Interviewer: The target is a DUF1877 family protein from Actinomycetes, with this sequence: MGEMNIVFAAPDDETAIAELGDWLGRPPVHNDDKLRPELLAELEALLTGRDSQEIAADPRHCVQITEIFNEDAGVVEAGLVTVTDTLTHALAVADTEALSAAAAAWSHGEYAVQGLAIVARHAAAHGHHMYSFWYF

The starting minibinder is: QFFSPYLYAQFAKNGHILDYKIAMKYARLFEIKDRNGGEMTPEDKAEYERLMRRIAELIKERDANQ

Predicted starting complex, target first:
């Protein structure tokens, strides 16, 4: 089972949280699973050449801005994380050849690159950020 | 009202309707938690607790179908 992910664009962190249901209801969104922080860092490095340690230290690299803690189980069972603006921009501006090359090298797969690029282009067109909503 | 026909259709096509229901209820929990600057009213707390129970039921149903 593991984590499910829904990637979407929203104007800012506060609005992403406060109106999450609305953002999930508006195309485009990308439905994925196990889209973990290291995978997003790998993809950013593939698209930009950015150093992996710089990506991991980015203040928007998969920062959890809200969560649902299950007191009975003692675990966080759902959360909302940010995506770096560098990755978002790189996905939005990449041409077909760049996306194909990244997809071929990426550990996660080509379907996800295409879906993420669609959301990223929407985010760039509206001055939005990208987010990943995850849950078990 | 948290209904997403687009997202619902994607989950339905893949046979994962319970996952859609779980996702939308978690989305509602985040909104309740964030409302009023993070201070939940008694009504908000009651709704939050009902949704947590409902999510637990949906997860059990999902796991029983696997």
């Amino acid at each position: 089972m593991g984590e499910m992910n829904i990637v979407f664009a929203a104007p800012d962190d506060e609005t992403a949280i406060a109106e999450l249901g609305d953002w999930l209801g508006r195309p485009p969104v990308h439905n994925d699973d196990k889209l973990r922080p290291e995978l997003l860092a790998e993809l950013e490095a593939l698209l930009t050449g950015r150093d992996s340690q710089e990506i991991a230290a980015d203040p928007r690299h998969c920062v959890q801005i809200t969560e649902i803690f299950n007191e009975d189980a003692g675990v966080v069972e759902a959360g909302l994380v940010t995506v770096t603006d560098t990755l978002t921009h790189a996905l939005a501006v990449a041409d077909t050849e760049a996306l194909s090359a990244a997809a071929a090298a990426w550990s996660h797969g080509e379907y996800a690159v295409q879906g993420l690029a669609i959301v990223a282009r929407h985010a760039a067109a509206h001055g939005h950020h990208m987010y990943s909503f995850w849950y078990f | 009202q948290f209904f997403s026909p687009y997202l619902y259709a994607q989950f339905a096509k893949n046979g994962h309707i319970l996952d859609y229901k779980i996702a939308m209820k978690y989305a509602r929990l985040f909104e309740i938690k964030d409302r009023n600057g993070g201070e939940m009213t008694p009504e908000d707390k009651a709704e939050y607790e009902r949704l947590m129970r409902r999510i637990a039921e949906l997860i059990k149903e999902r796991d029983a179908n696997q």

Designer: Every structure and effect described here comes from computational prediction, not measurement.

Interviewer: How does R62V affect the binder's affinity?

Designer: Predicted affinity falls sharply. In the starting design, our template, Arg62 on helix 3 hydrogen-bonds to the backbone of target Phe136. Valine's short, nonpolar side chain cannot do that, which may explain the drop, though the mutant has no reliable pose to check.

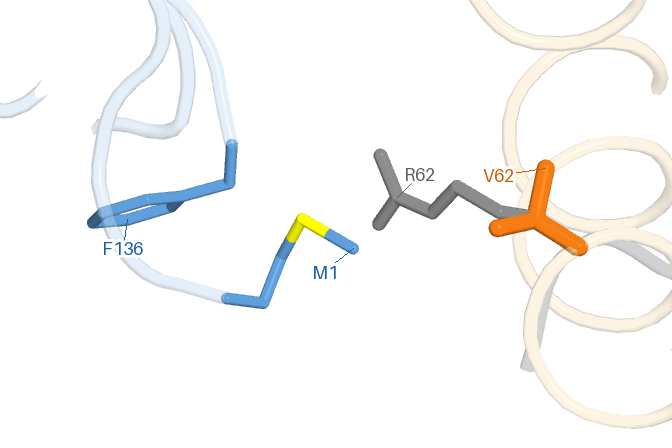
R62V is overlaid on the earlier pose near target Met1 and Phe136, with the old side chain gray, the new one orange and target residues blue. Throughout, dashed lines are the polar contacts of just the one model drawn; only those that persist from model to model count as bonds in the text.

Interviewer: Does L7F strengthen the binder's hold?

Designer: No, predicted binding gets weaker. Binder Leu7, on helix 1, rests against target Ile6. A rigid phenyl ring may fit there less well, but the mutant's placement is uncertain. Leucine stays.

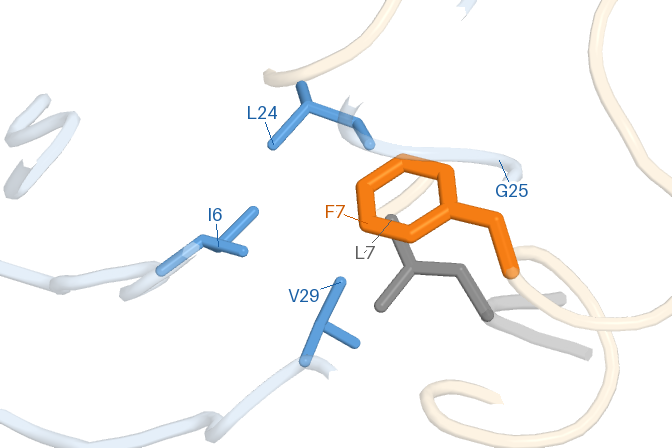
L7F is shown with target Ile6, Leu24, Gly25 and Val29.

Interviewer: Is the D19E mutant a stronger binder than the template?

Designer: No, it is predicted to be weaker. Binder Asp19, on helix 2, hydrogen-bonds to target Tyr135 through its own backbone. Glutamate keeps that backbone and the charge, so the contact doesn't explain the loss, and no dependable pose shows what the extra length does.

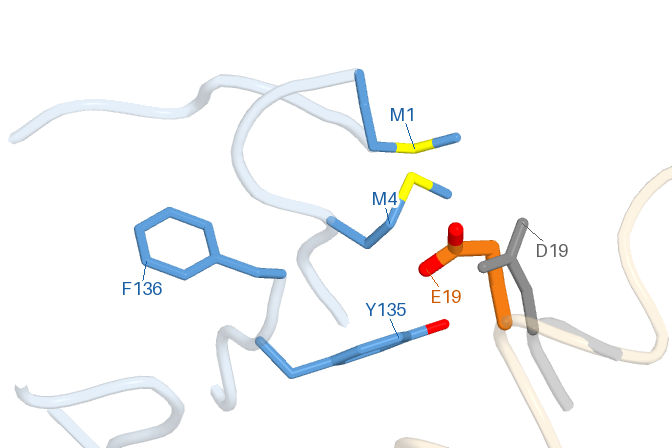
D19E is overlaid on the earlier pose near target Met1, Met4, Tyr135 and Phe136.

Interviewer: What does D19W/A23I/M52N do to affinity?

Designer: Predicted affinity decreases greatly. Besides Asp19, this replaces binder Ala23, which sits against target Phe133 and Tyr135, and binder Met52, which meets target Ile68 and Asn70. Crowding on helix 2 or lost nonpolar contact from helix 3 could be responsible, but the pose is uncertain and no single change can be blamed.

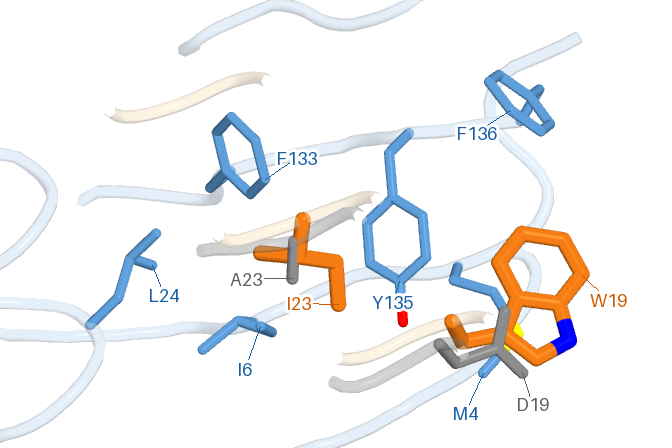
D19W and A23I are shown with target Met4, Ile6, Phe133 and Tyr135.

Interviewer: Does F30Q tighten binding?

Designer: No, modelled binding gets much weaker. Binder Phe30, on helix 2, nestles among target Leu20, Thr66, Glu67, Ile68, Ala78, Gly79 and Phe133. The mutant cannot be placed reliably, but a polar amide is probably a poor substitute for a ring in this largely nonpolar pocket.

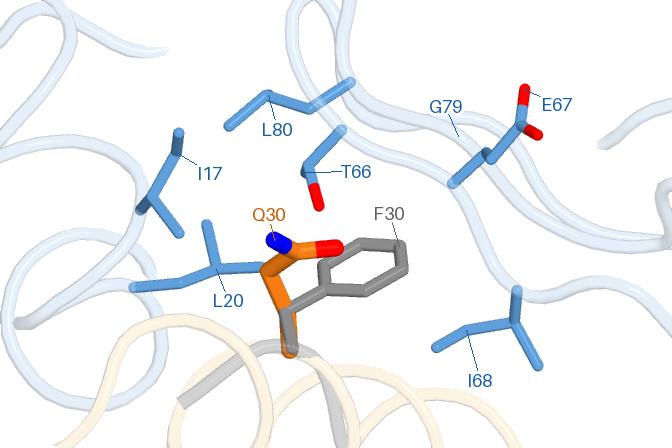
F30Q is overlaid on the earlier pose near target Leu20, Thr66, Ile68 and Gly79.

Interviewer: Is Q10R a stronger binder than the template?

Designer: No, they are predicted to be about equivalent. Binder Gln10, on helix 1, only grazes target Val29 and Asn31. Arginine hydrogen-bonds to target Asn31 and Tyr111, and binder Leu7 gains contact with target Leu24. The added contacts bring no clear benefit, so glutamine stays.

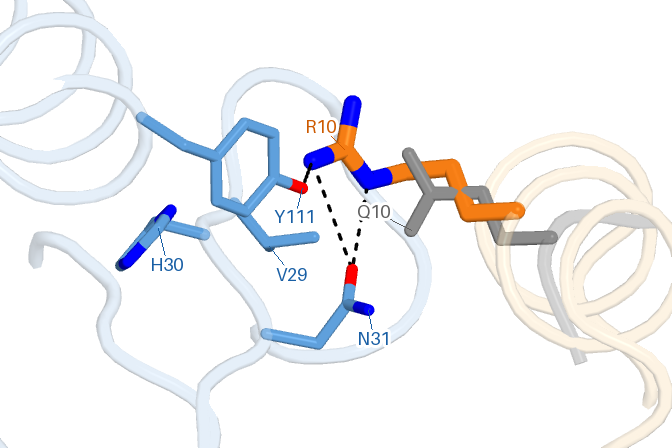
Q10R is shown with target Val29, His30, Asn31 and Tyr111.

Interviewer: Evaluate the effect of H16K on affinity.

Designer: Predicted affinity increases, and this mutant becomes the template. His16, in a binder loop, has no consistent target contact, while lysine just brushes target Met4. Meanwhile, binder Ala23 loses contact with target Phe133, and binder Glu31 loses its hydrogen bond to the backbone of target Leu20. These shifts don't account for the gain.

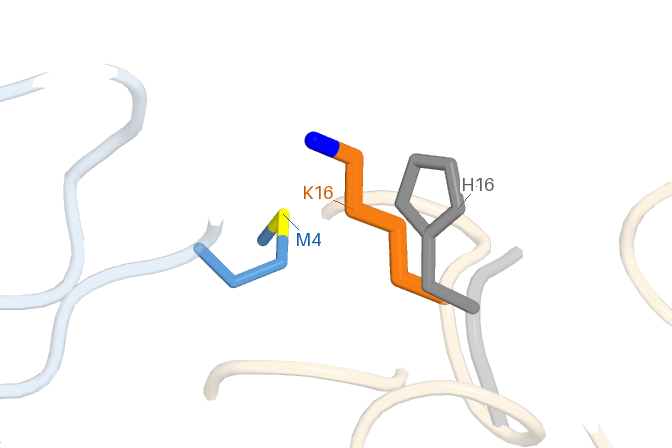
H16K is shown with target Met4.

Interviewer: Does K33L strengthen the hold on the target?

Designer: No, predicted binding gets far weaker. Binder Lys33, on helix 2, hydrogen-bonds to the backbone of target Glu67. Leucine finds no lasting contact, and the binder sits differently. The lysine may help position the helix, and it stays.

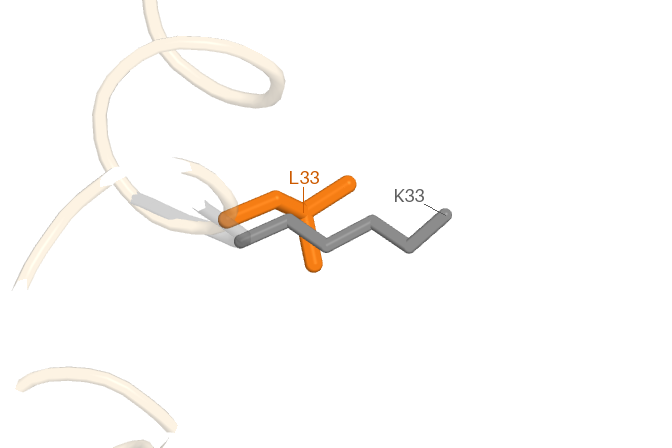
K33L is shown with the earlier binder overlaid on the mutant's pose.

Interviewer: Does the N14K mutant bind more strongly than the template?

Designer: Yes, it is predicted to be stronger, and the change is kept. Binder Asn14, on helix 1, makes no stable contact, whereas lysine hydrogen-bonds to both the backbone and side chain of target Asn31. Its greater length probably brings a donor within reach of those oxygens.

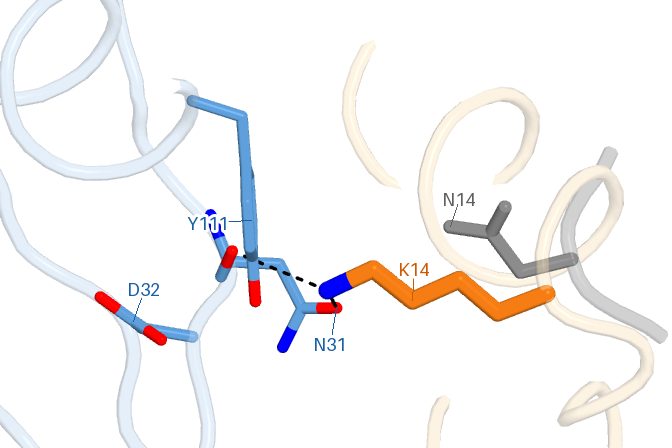
N14K is shown with target Asn31, Asp32 and Tyr111.

Interviewer: How does D34F affect affinity?

Designer: There is no discernible predicted effect. Binder Asp34, on helix 2, lies against target Ile17 and Ala18. Phenylalanine touches target Ile17 and Thr66, while binder Phe30 loses contact with target Ala78. It looks like an even trade, and the template stands.

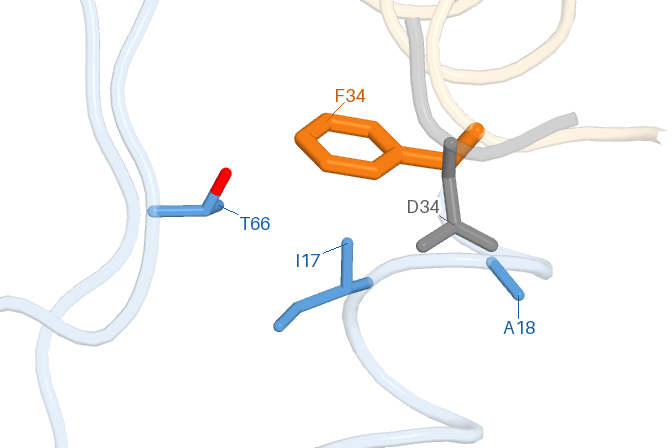
D34F is shown with target Ile17, Ala18 and Thr66.

Interviewer: Does D34I strengthen binding?

Designer: No, computed binding stays roughly where it was. Isoleucine meets the same target residues as aspartate, Ile17 and Ala18. Swapping a charge for a hydrocarbon seems to earn nothing here, so the change is dropped.

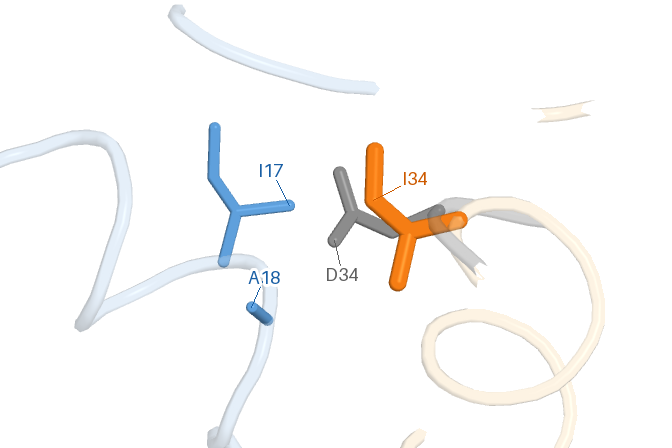
D34I is shown with target Ile17 and Ala18.

Interviewer: Is S4N a stronger binder than the template?

Designer: No, it is predicted to be much weaker. Ser4, in the binder's opening loop, hydrogen-bonds to the backbone of target Leu24, while asparagine holds no steady contact. Binder Tyr6 and Leu7 also lose contact with target Pro28 and Val29, respectively, and binder Gln10 loses a hydrogen bond to the backbone of target Asn31. The small hydroxyl may anchor this whole stretch.

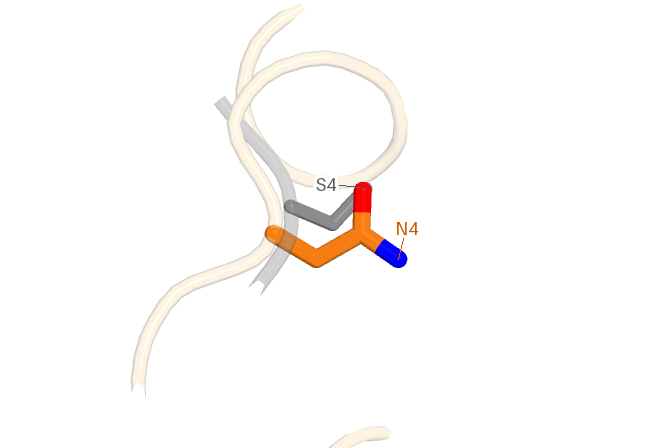
S4N is shown with the earlier binder overlaid on the mutant's pose.

Interviewer: What is the effect of F30K on affinity?

Designer: Predicted affinity drops steeply. The change removes the binder's ring from the pocket lined by target Leu20, Ile68 and Phe133, and no trustworthy pose emerges. Together with F30Q, this suggests the pocket needs nonpolar bulk and accommodates polar or charged groups poorly.

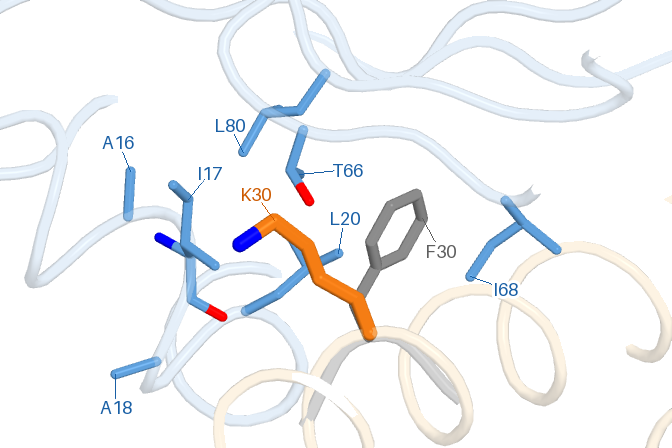
F30K is overlaid on the earlier pose near target Ile17, Leu20, Thr66 and Ile68.

Interviewer: Does D34W improve the binder's grip?

Designer: No, predicted binding is about the same, so aspartate stays. Tryptophan keeps contact with target Ile17 and trades target Ala18 for Thr66, where it adds a hydrogen bond. Binder Lys14 also gains contact with target Tyr111. With such different side chains faring alike, position 34 appears tolerant.

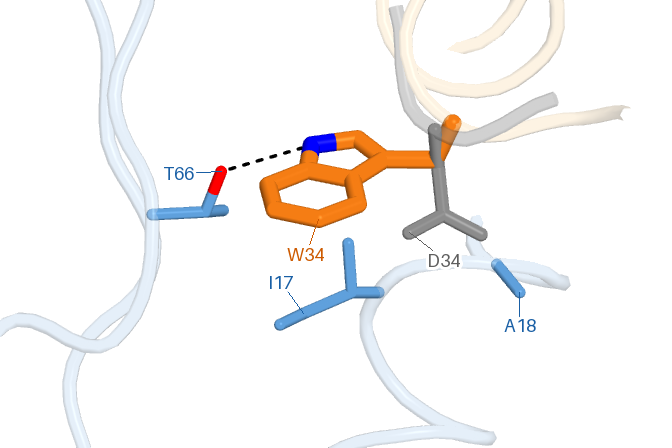
D34W is shown with target Ile17, Ala18 and Thr66.

Interviewer: Is the I59K mutant stronger than the template?

Designer: Yes, it is predicted to bind more strongly, and it becomes the template. Binder Ile59, on helix 3, hardly reaches target Phe136. Lysine forms a salt bridge with target Glu77 and a hydrogen bond to the Phe136 backbone, while binder Arg62 gives up its own bond there. The new charge pair plausibly supplies the gain.

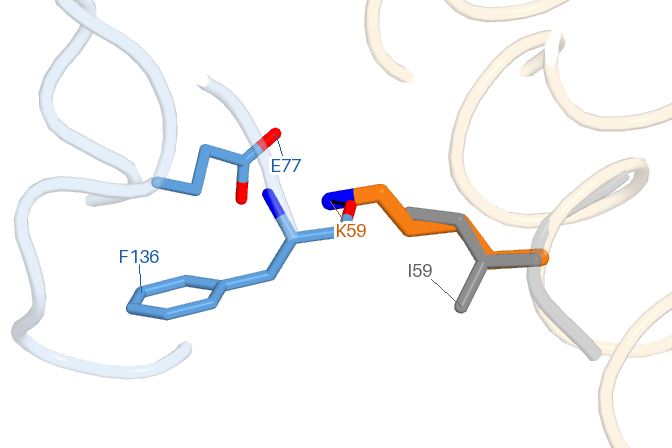
I59K is shown with target Glu77 and Phe136.

Interviewer: Evaluate the effect of E31I/D34E/E39K on affinity.

Designer: Predicted affinity increases, and all three changes are kept. On helix 2, binder Glu31 hydrogen-bonds to the backbone of target Gly21, whereas isoleucine leans on target Leu20, a natural nonpolar partner. Binder Glu34 keeps contact with target Ile17 and trades target Ala18 for packing and a hydrogen bond with Thr66. Binder loop position 39 has no regular target contact before or after.

Elsewhere, binder Lys16 settles against target Met4, and binder Ala23 regains target Phe133. Ile31 is a plausible contributor, but no mutant tests these changes separately.

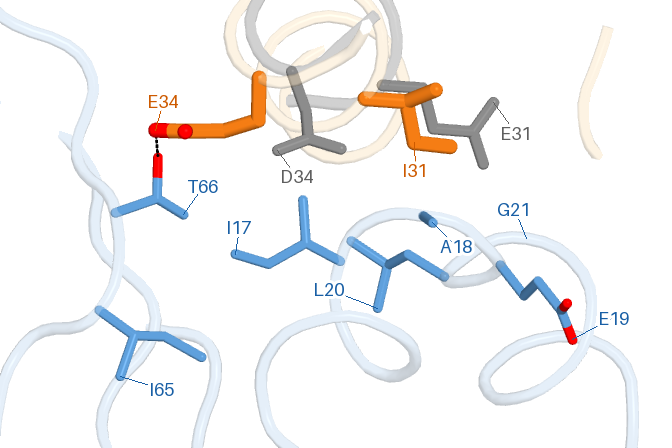
E31I and D34E are shown with target Ile17, Ala18, Leu20, Gly21 and Thr66.

Interviewer: Which design comes out best overall?

Designer: The one carrying N14K/H16K/E31I/D34E/E39K/I59K, which has a confidently modelled interface and is predicted to bind far better than the start. Its sequence is: QFFSPYLYAQFAKKGKILDYKIAMKYARLFIIKERNGGKMTPEDKAEYERLMRRIAELKKERDANQ

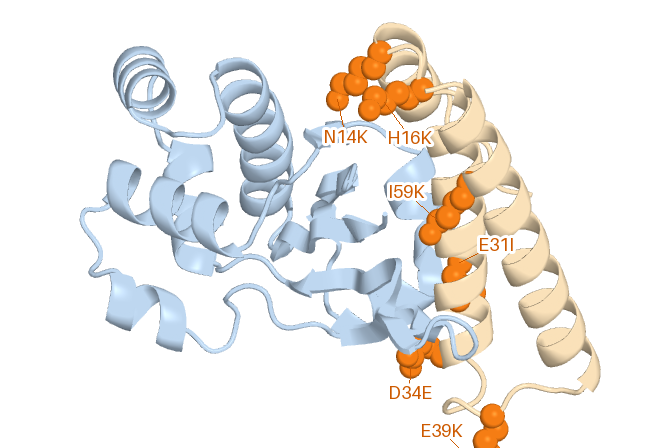
The whole final complex is shown with the target pale blue, the binder pale orange and the side chains that differ from the start as orange spheres.

Interviewer: What does this target want from a binder?

Designer: The predictions favor a nonpolar face on helix 2, with Phe30 filling the pocket around target Leu20, Ile68 and Phe133. Binder Ile22, Ala23, Tyr26, Ala27, Leu29 and Ile31 extend that face, and Tyr48 and Met52 also cover target Ile68, though none of these is tested alone.

Around that core, they favor polar side chains with suitable reach: a small serine at binder position 4 for the backbone of target Leu24, and lysines at 14, 33 and 59 for target Asn31, Glu67 and Glu77, respectively. They also prefer binder Lys16 and Asp19, for less clear reasons, while position 34 accepts varied chemistry.

They argue against polar or charged side chains at binder position 30, and against the larger replacements tried at 4, 7 and 19. They also disfavor leucine at 33 and valine at 62, although that valine is tested only without Lys59 present to bond with the target's Phe136.